Student: How does a binder grip a mostly helical surface where greasy side chains and small alanines lie among serines and other polar groups? That is the problem posed by this site on a GvpL/GvpF family gas vesicle protein from an unclassified Streptomyces.

The target is: MRTVSREEDRADRAGTVYTYALTLKDHPLRLDGLSGVGAPPAPLRTVPAGPLYAVVSDVSEVPHPTERDIGAHHDVQQRLMEGGVALPLRFGAAALDDDAVRSAVEEHADDYAERLRELDGCVEYSLKAAQEAGQPDDHVRDGEADSEAGSRPGELGAQDAQPRLEAVASGVTEAFRPFTQEVKPGAPSAGDFLSVSFLVSSDQDELFIASEMSLAHQMGEDFDFRLHGPLPPYSFT

The starting design, a 74-residue minibinder, is: MKVELTEKERKIVEKLFEKDFGLNPKDPKFQIKYLYFAKIIKYLLTSKEPLEEKERIIKVFFPDIFEEIKKYVN

The predicted pose of the binder on its target:
């Protein structure tokens, strides 16, 4: 019964081309000091495919999703995205040879190239917001609510505030939209009522930052707004 | 950061900055804050966005001077 298994073992020994990501041909790449998946870790190289490069390694077999190989895969993608735009591929993207990689990529090359061009010259900002803890005006209002029932209105007030906070989140998000290329709302966590990612082109970066500074000036006594970025556009790939 | 303003735009921006912040727009301590403010006001004065969108932006970012900014925005 091992005869069938030996044939599979021989197929596993056959060389294969493992793909990490797609880039435009003007990507700086900058892969110095990185190695790919496999044992021993495979060198990185490119396969041209129409307007794109596929960033690949030659491996002796398709790697299993071990912690090391998943890490190597992600490290390659992270380096590429920090240097320029890249489309990361899921772990395990392997093909028989370079011609197979080229054929698979070229099937959708115009769509990939268009997306990469849309992202080129853009950065990501992540905006999060929480309600500020007790302000003098809020304290006075809370004291008046205490005089009504003697209960703990903070807990009830927080629950009653949820629809108002959602309206604030939506209004803020829409006010930033003209300064951005794309907007990706997320699910807030850890006491936040807003979590949103913005894709911002380089020519609007200063206007976007100015808008966030104006927001913080106008609303910072009521809300704790936190801006993170510029980042590679991880949320938009 | 650079913001190019006509003489008319500069006077508008300085007036609005002082009204919104209560700060001297010519004081070097506030130069960065002034330049960011000027960039947004210049956008509102010159942008081809629909007036409804401009008013929504003003209500979020400059609620205290909403009526004053509206005088200059079309």
């Amino acid at each position: 019964m091992r005869t069938v298994s030996r044939e599979e073992d021989r197929a596993d020994r056959a060389g294969t081309v493992y793909t990490y990501a797609l880039t435009l041909k003007d990507h700086p790449l900058r892969l110095d000091g990185l190695s790919g998946v496999g044992a021993p870790p495979a060198p990185l190289r490119t396969v041209p495919a129409g307007p794109l490069y596929a960033v690949v390694s030659d491996v002796s077999e398709v790697p299993h999703p071990t912690e090391r190989d998943i890490g190597a895969h992600h490290d390659v993608q992270q380096r590429l995205m920090e240097g320029g735009v890249a489309l990361p591929l899921r772990f395990g993207a392997a093909a028989l040879d370079d011609d197979a990689v080229r054929s698979a990529v070229e099937e959708h090359a115009d769509d990939y190239a268009e997306r990469l061009r849309e992202l080129d010259g853009c950065v990501e900002y992540s905006l999060k917001a929480a309600q500020e803890a007790g302000q003098p005006d809020d304290h006075v209002r809370d004291g008046e609510a205490d005089s009504e029932a003697g209960s703990r209105p903070g807990e009830l007030g927080a629950q009653d505030a949820q629809p108002r906070l959602e309206a604030v989140a939506s209004g803020v998000t829409e006010a930033f939209r003209p300064f951005t290329q794309e907007v990706k709302p997320g699910a807030p966590s850890a006491g936040d009522f807003l979590s949103v990612s913005f894709l911002v082109s380089s020519d609007q970066d200063e206007l976007f930052i100015a808008s966030e500074m104006s927001l913080a000036h106008q609303m910072g006594e009521d809300f704790d707004f936190r801006l993170h970025g510029p980042l590679p556009p991880y949320s938009f790939t | 950061m650079k913001v190019e303003l006509t003489e008319k735009e500069r006077k508008i921006v300085e007036k609005l900055f002082e009204k919104d912040f209560g700060l001297n727009p010519k004081d070097p301590k506030f130069q960065i804050k002034y330049l960011y403010f000027a960039k947004i006001i210049k956008y509102l004065l010159t942008s081809k966005e629909p007036l409804e969108e401009k008013e929504r932006i003003i209500k979020v970012f400059f609620p205290d001077i909403f009526e004053e900014i509206k005088k200059y925005v079309n």

Tutor: It has to cover the nonpolar surface without leaving buried polar groups short of partners. Every structure and binding effect here is a computed estimate, and none has been tested by experiment.

Student: Each step mutates the best design so far. What does F30N do to affinity?

Tutor: It is predicted to leave it alone. Neither phenylalanine nor asparagine at this binder loop position keeps hold of the target. The binder's Val60 picks up a contact with target Val172, to no clear benefit, so the starting design stays.

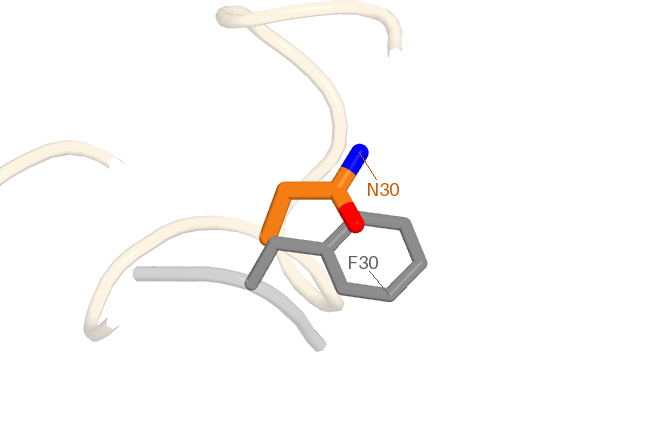
F30N, with the old side chain gray and the new one orange; target residues, blue in these close-ups, are too distant to appear here. Dashes in these pictures mark polar contacts in a single prediction; the text goes by what most predictions agree on, which may be fewer bonds.

Student: Does V60F compromise binding?

Tutor: Yes, predicted binding weakens. Val60, in the binder's third helix, rests against target Ala175, whereas the phenylalanine variant has no reliable bound arrangement. This design may not accommodate the larger ring, and valine stays.

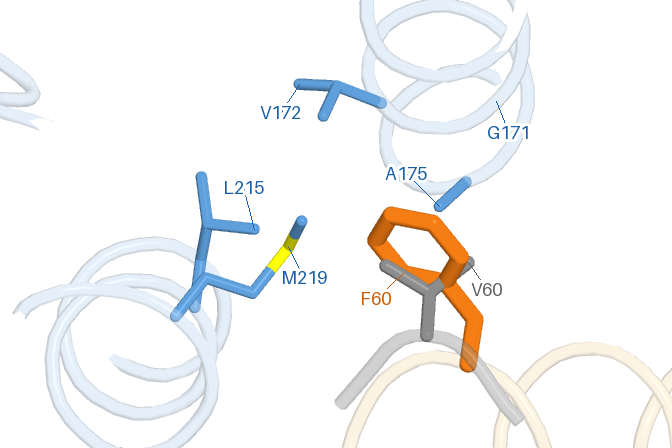
V60F with target Gly171, Val172, Ala175, Leu215 and Met219.

Student: Does K48D leave the binder's grip on the target stronger or weaker?

Tutor: Far weaker in the model, so it is dropped. Lys48 lies in a binder loop with no lasting target contact, yet reversing its charge leaves the complex uncertain. The contacts do not explain this.

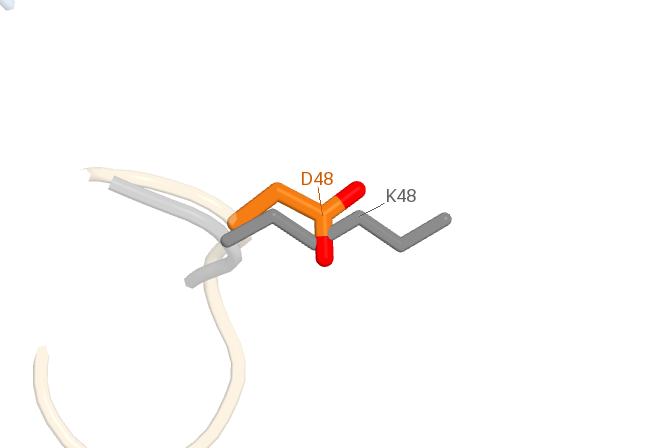
K48D, with no target residue near enough to show.

Student: Is I57V beneficial, detrimental or neutral?

Tutor: Detrimental, by prediction. Ile57 in the binder's third helix touches target Phe179. Valine, one carbon smaller, meets target Ala175 instead, and binder Ile40 loses contact with target Leu207. Isoleucine's extra reach probably helps fill this hydrophobic patch, and it is retained.

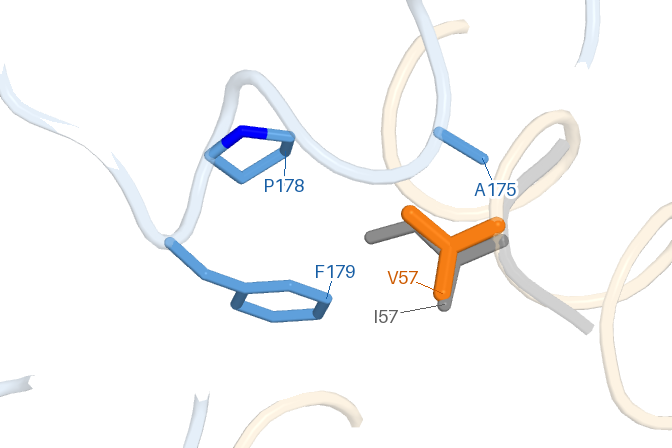
I57V with target Ala175, Pro178 and Phe179.

Student: Would F61Y outcompete the best design so far?

Tutor: No, it is expected to lose badly. Phe61, in the binder's third helix, nestles among target Ala175, Phe176, Phe179, Ser211, Ser214 and Leu215. With tyrosine, the binder cannot be placed with confidence. The pocket may lack room or a hydrogen-bond partner for the added hydroxyl, so Phe61 stays.

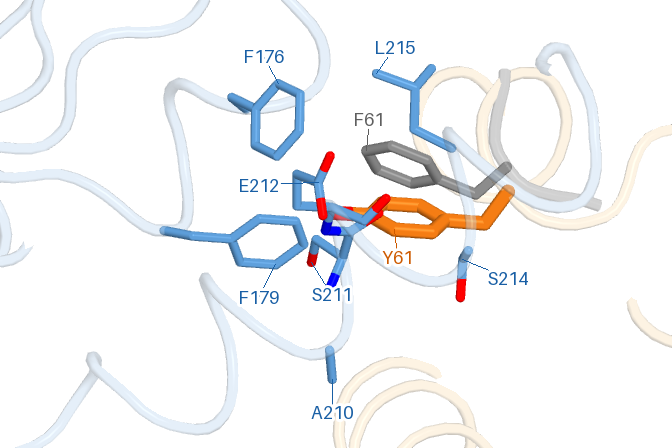
F61Y overlaid on the earlier pose, with target residues including Phe176, Phe179, Ser211, Ser214 and Leu215.

Student: How does I40S affect recognition of the target?

Tutor: Predicted recognition suffers greatly. Ile40, in the binder's second helix, lies against target Leu207 and Ala210, and the serine variant gives no convincing complex. A small polar group presumably leaves that nonpolar surface uncovered. The mutation is discarded.

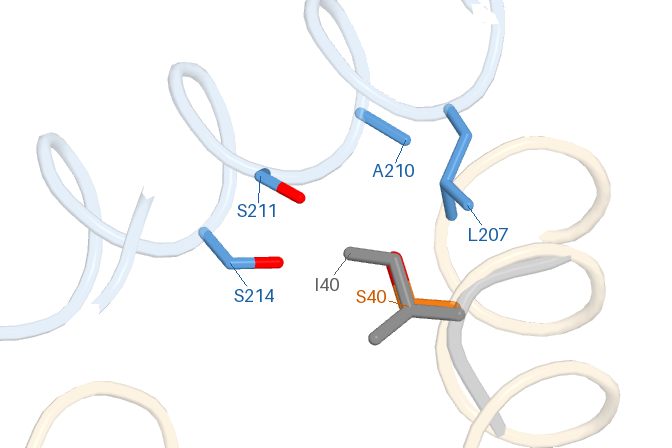
I40S overlaid on the earlier pose, with target Leu207, Ala210, Ser211 and Ser214.

Student: What does D20E do to affinity?

Tutor: It sharply reduces predicted affinity. Asp20, in the binder's first helix, hydrogen-bonds to target Gln218, while the glutamate variant has no dependable placement. The charge is unchanged, so the extra length or flexibility may be at fault. The starting design still stands.

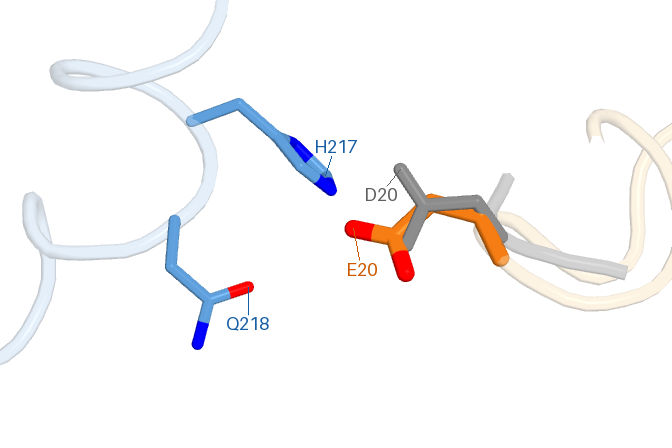
D20E with target His217 and Gln218.

Student: Does I40F compromise binding?

Tutor: No, it is a large predicted improvement. The ring keeps isoleucine's contacts with target Leu207 and Ala210 and also reaches Phe179, Ser211 and Ser214. Binder Asp20 gains a backbone hydrogen bond with target His217 too. Serine, isoleucine and phenylalanine together suggest that position 40 faces a hollow that rewards nonpolar bulk. I40F is carried forward.

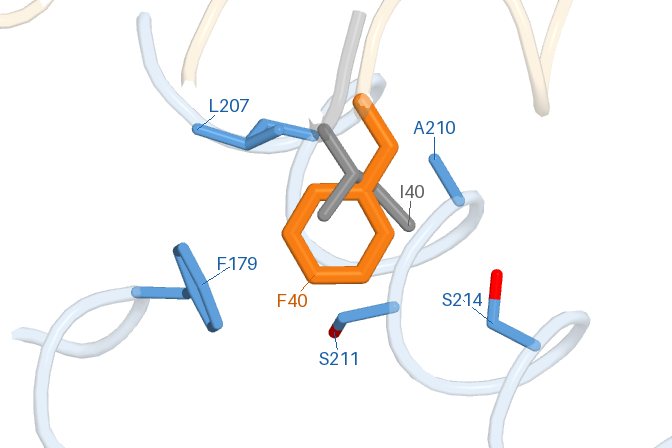
I40F with target Phe179, Leu207, Ala210, Ser211 and Ser214.

Student: Does the binder hold the target better or worse with M1Q?

Tutor: Much worse than the I40F design, as modelled. Met1, at the binder's tip, leans on target Glu206, while glutamine finds no steady partner. Binder Asp20 also loses its hydrogen bond to target Gln218, although binder Phe61 gains a backbone one with target Ser214. The losses seem to outweigh that gain, and Met1 stays.

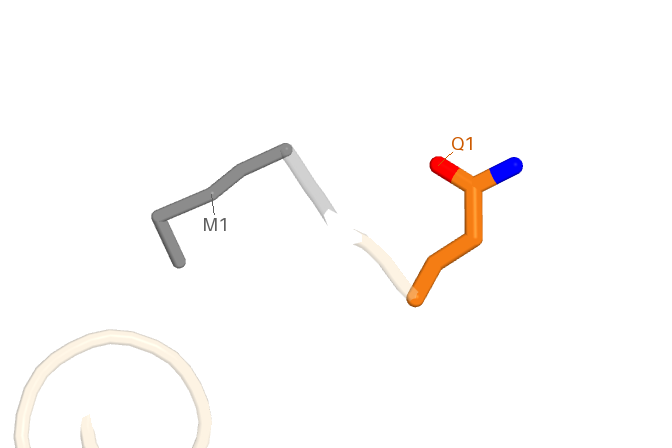
M1Q, with the old binder overlaid on the new pose and no target residue close enough to draw.

Student: Which label fits V60F on this background: beneficial, detrimental or neutral?

Tutor: Beneficial, the prediction says. Valine touches only target Ala175, but phenylalanine spreads over Gly171, Val172, Ala175 and Leu215. Glycine and alanine leave room for a ring to lie close to a helix. The earlier, unfavorable V60F variant differs only in having Ile40, so Phe40 may seat the binder well enough to make use of this ring. I40F+V60F becomes the best design so far.

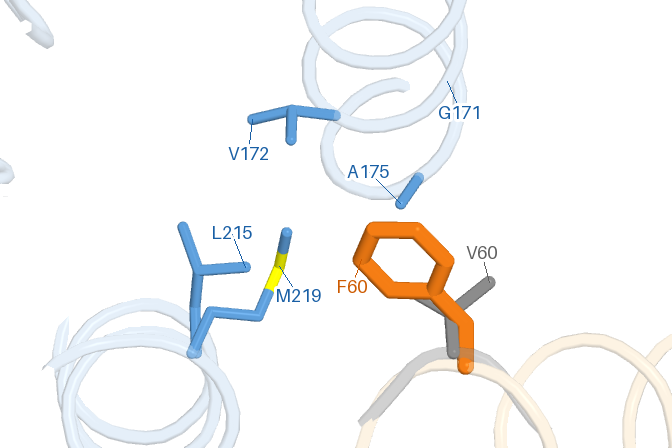
V60F beside target Gly171, Val172, Ala175, Leu215 and Met219.

Student: Would F66Y outcompete that design?

Tutor: Plausibly not; they are evenly matched in the model. Neither ring at this position in the binder's fourth helix engages the target, which may be why the hydroxyl matters little. It is not kept.

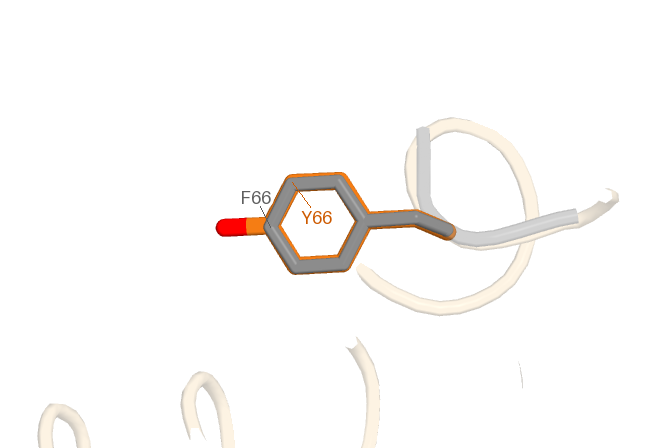
F66Y, with no target residue within drawing range.

Student: What is the effect of K59R on recognition?

Tutor: Computed recognition is essentially the same. This position in the binder's third helix stays positively charged and has no persistent target contact either way. Lys59 remains.

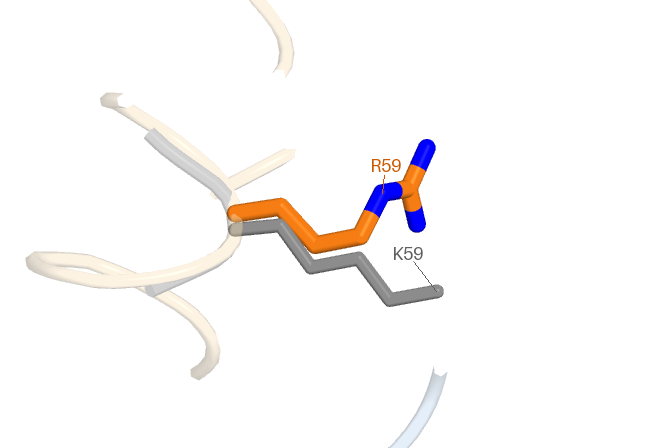
K59R, with no target residue close enough to appear.

Student: What does K48D do to affinity on this background?

Tutor: It leaves predicted affinity about level and is not adopted. Neither residue in this binder loop holds the target. Perhaps the interface with Phe40 and Phe60 tolerates a change that the starting design does not, though the contacts cannot establish that.

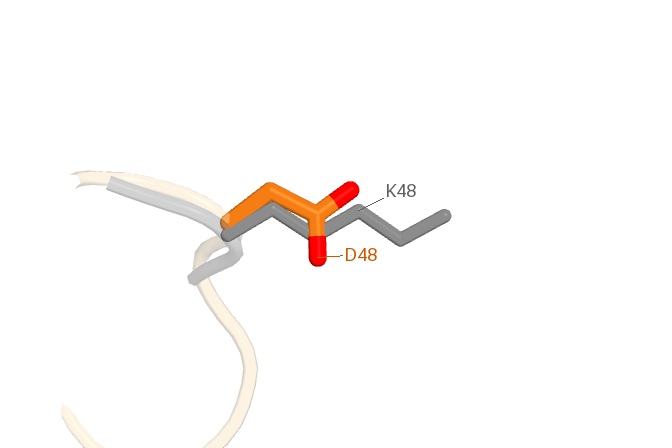
K48D, with the target too distant to draw.

Student: Does P63Y compromise binding?

Tutor: No, it is predicted to match the best design so far. Pro63, in a binder loop, rests on target Gln218, and tyrosine makes a backbone hydrogen bond with that residue instead. Binder Asp64 gains one with Gln218 as well, and binder Asp20 adds a hydrogen bond to target His217. Such bonds may merely replace bonds to water, so their net value can be small. Pro63 stays.

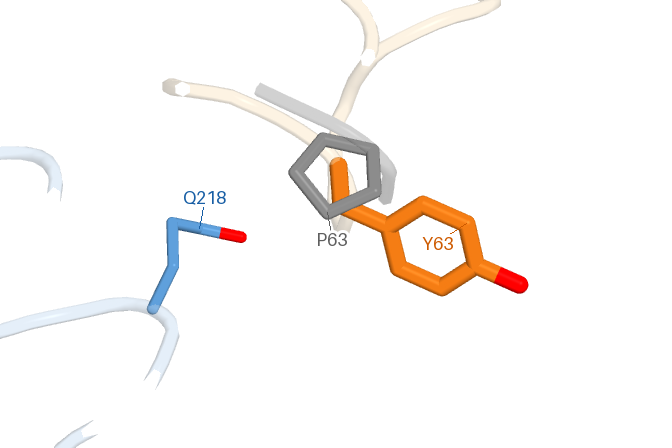
P63Y with target Gln218.

Student: Tell me whether Y36F leaves the binder holding the target more or less tightly.

Tutor: Far less tightly, by prediction. Tyr36, in the binder's second helix, lies across target Glu206, Ile209, Ala210 and Met213. Without its hydroxyl, no trustworthy complex emerges. The polar tip may suit the surroundings of Glu206, but no hydrogen bond is evident to explain so large a loss. Tyrosine is retained.

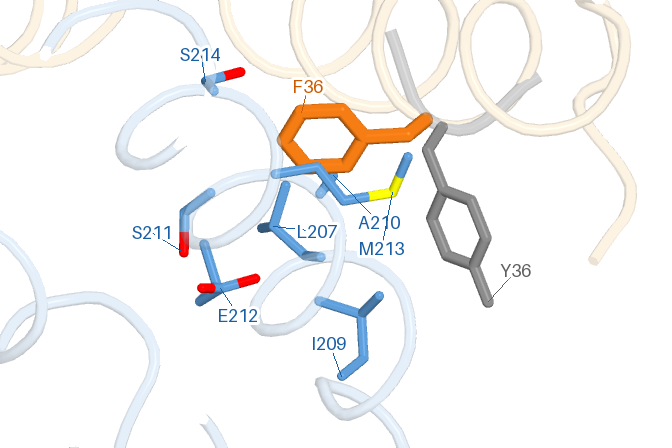
Y36F overlaid on the earlier pose, with target residues including Ile209, Ala210 and Met213.

Student: Would you call F21M beneficial, detrimental or neutral?

Tutor: Strongly detrimental in the model. Phe21, in the binder's first helix, sits against target His217, and with methionine the binder's placement becomes uncertain. A flexible chain, though hydrophobic, may be a poor substitute for a flat ring against histidine. Phe21 stays.

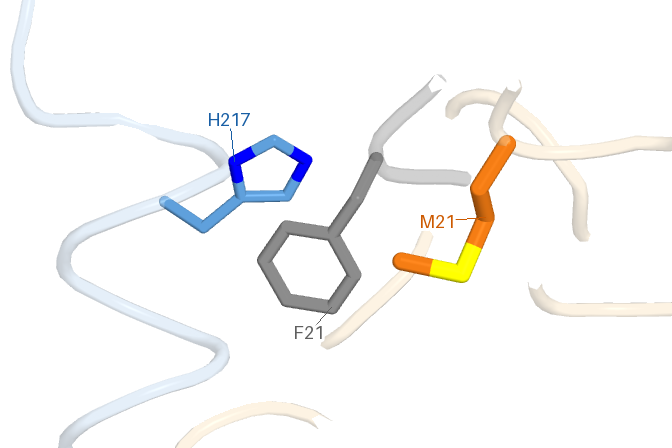
F21M overlaid on the earlier pose, with target His217.

Student: Would F21A outcompete the best design so far?

Tutor: No, it is expected to lose by a wide margin and is dropped. Alanine gives up the ring's contact with target His217, and neighboring binder Asp20 loses its backbone hydrogen bond with that histidine. Taken with methionine, this suggests that the ring's size and shape both matter.

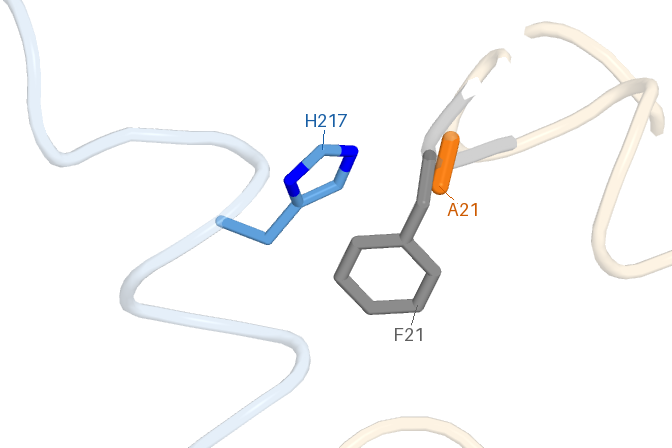
F21A with target His217.

Student: Which design is best overall?

Tutor: I40F+V60F, which has a confidently modelled interface and is predicted to bind far better than the start.

Its sequence is: MKVELTEKERKIVEKLFEKDFGLNPKDPKFQIKYLYFAKFIKYLLTSKEPLEEKERIIKFFFPDIFEEIKKYVN

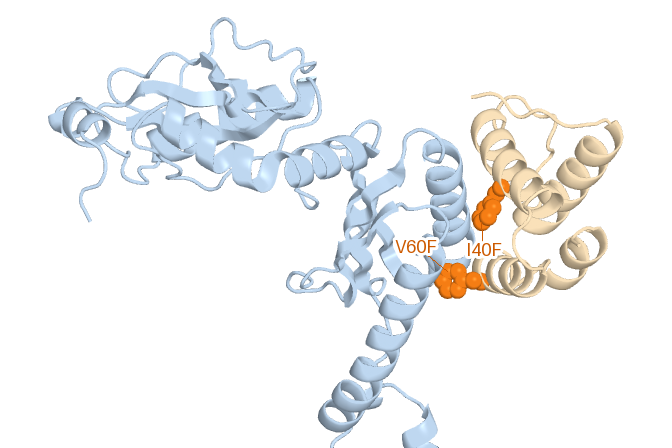
The whole final complex, with the target pale blue, the binder pale orange and the side chains changed by I40F+V60F as orange spheres.

Student: What does this target want from a binder?

Tutor: The predictions favor a cluster of phenylalanines. Binder Phe40 fills the space by target Phe179, Leu207 and Ala210, and binder Phe61 occupies the pocket by target Phe176 and Leu215. Binder Phe60 extends the cover to target Gly171 and Val172, helping when paired with Phe40 but hurting with Ile40.

Around these, they favor keeping the binder's Ile57 against target Phe179, its Tyr36 across target Ile209 and Met213, and its aromatic Phe21 and short, acidic Asp20 by target His217. Binder Met1 is preferred to glutamine beside target Glu206. The binder's Lys39 forms a salt bridge with that glutamate and its Tyr43 touches target Phe179 and Leu207, though no mutation tests either.

The predictions give little reason to alter binder positions 30, 59, 63 or 66, and aspartate at 48 is neutral at best. They argue against shrinking 40 or 57, lengthening 20, or removing the ring at 21. They also warn against treating phenylalanine and tyrosine as interchangeable, since position 36 favors the hydroxyl and position 61 the bare ring.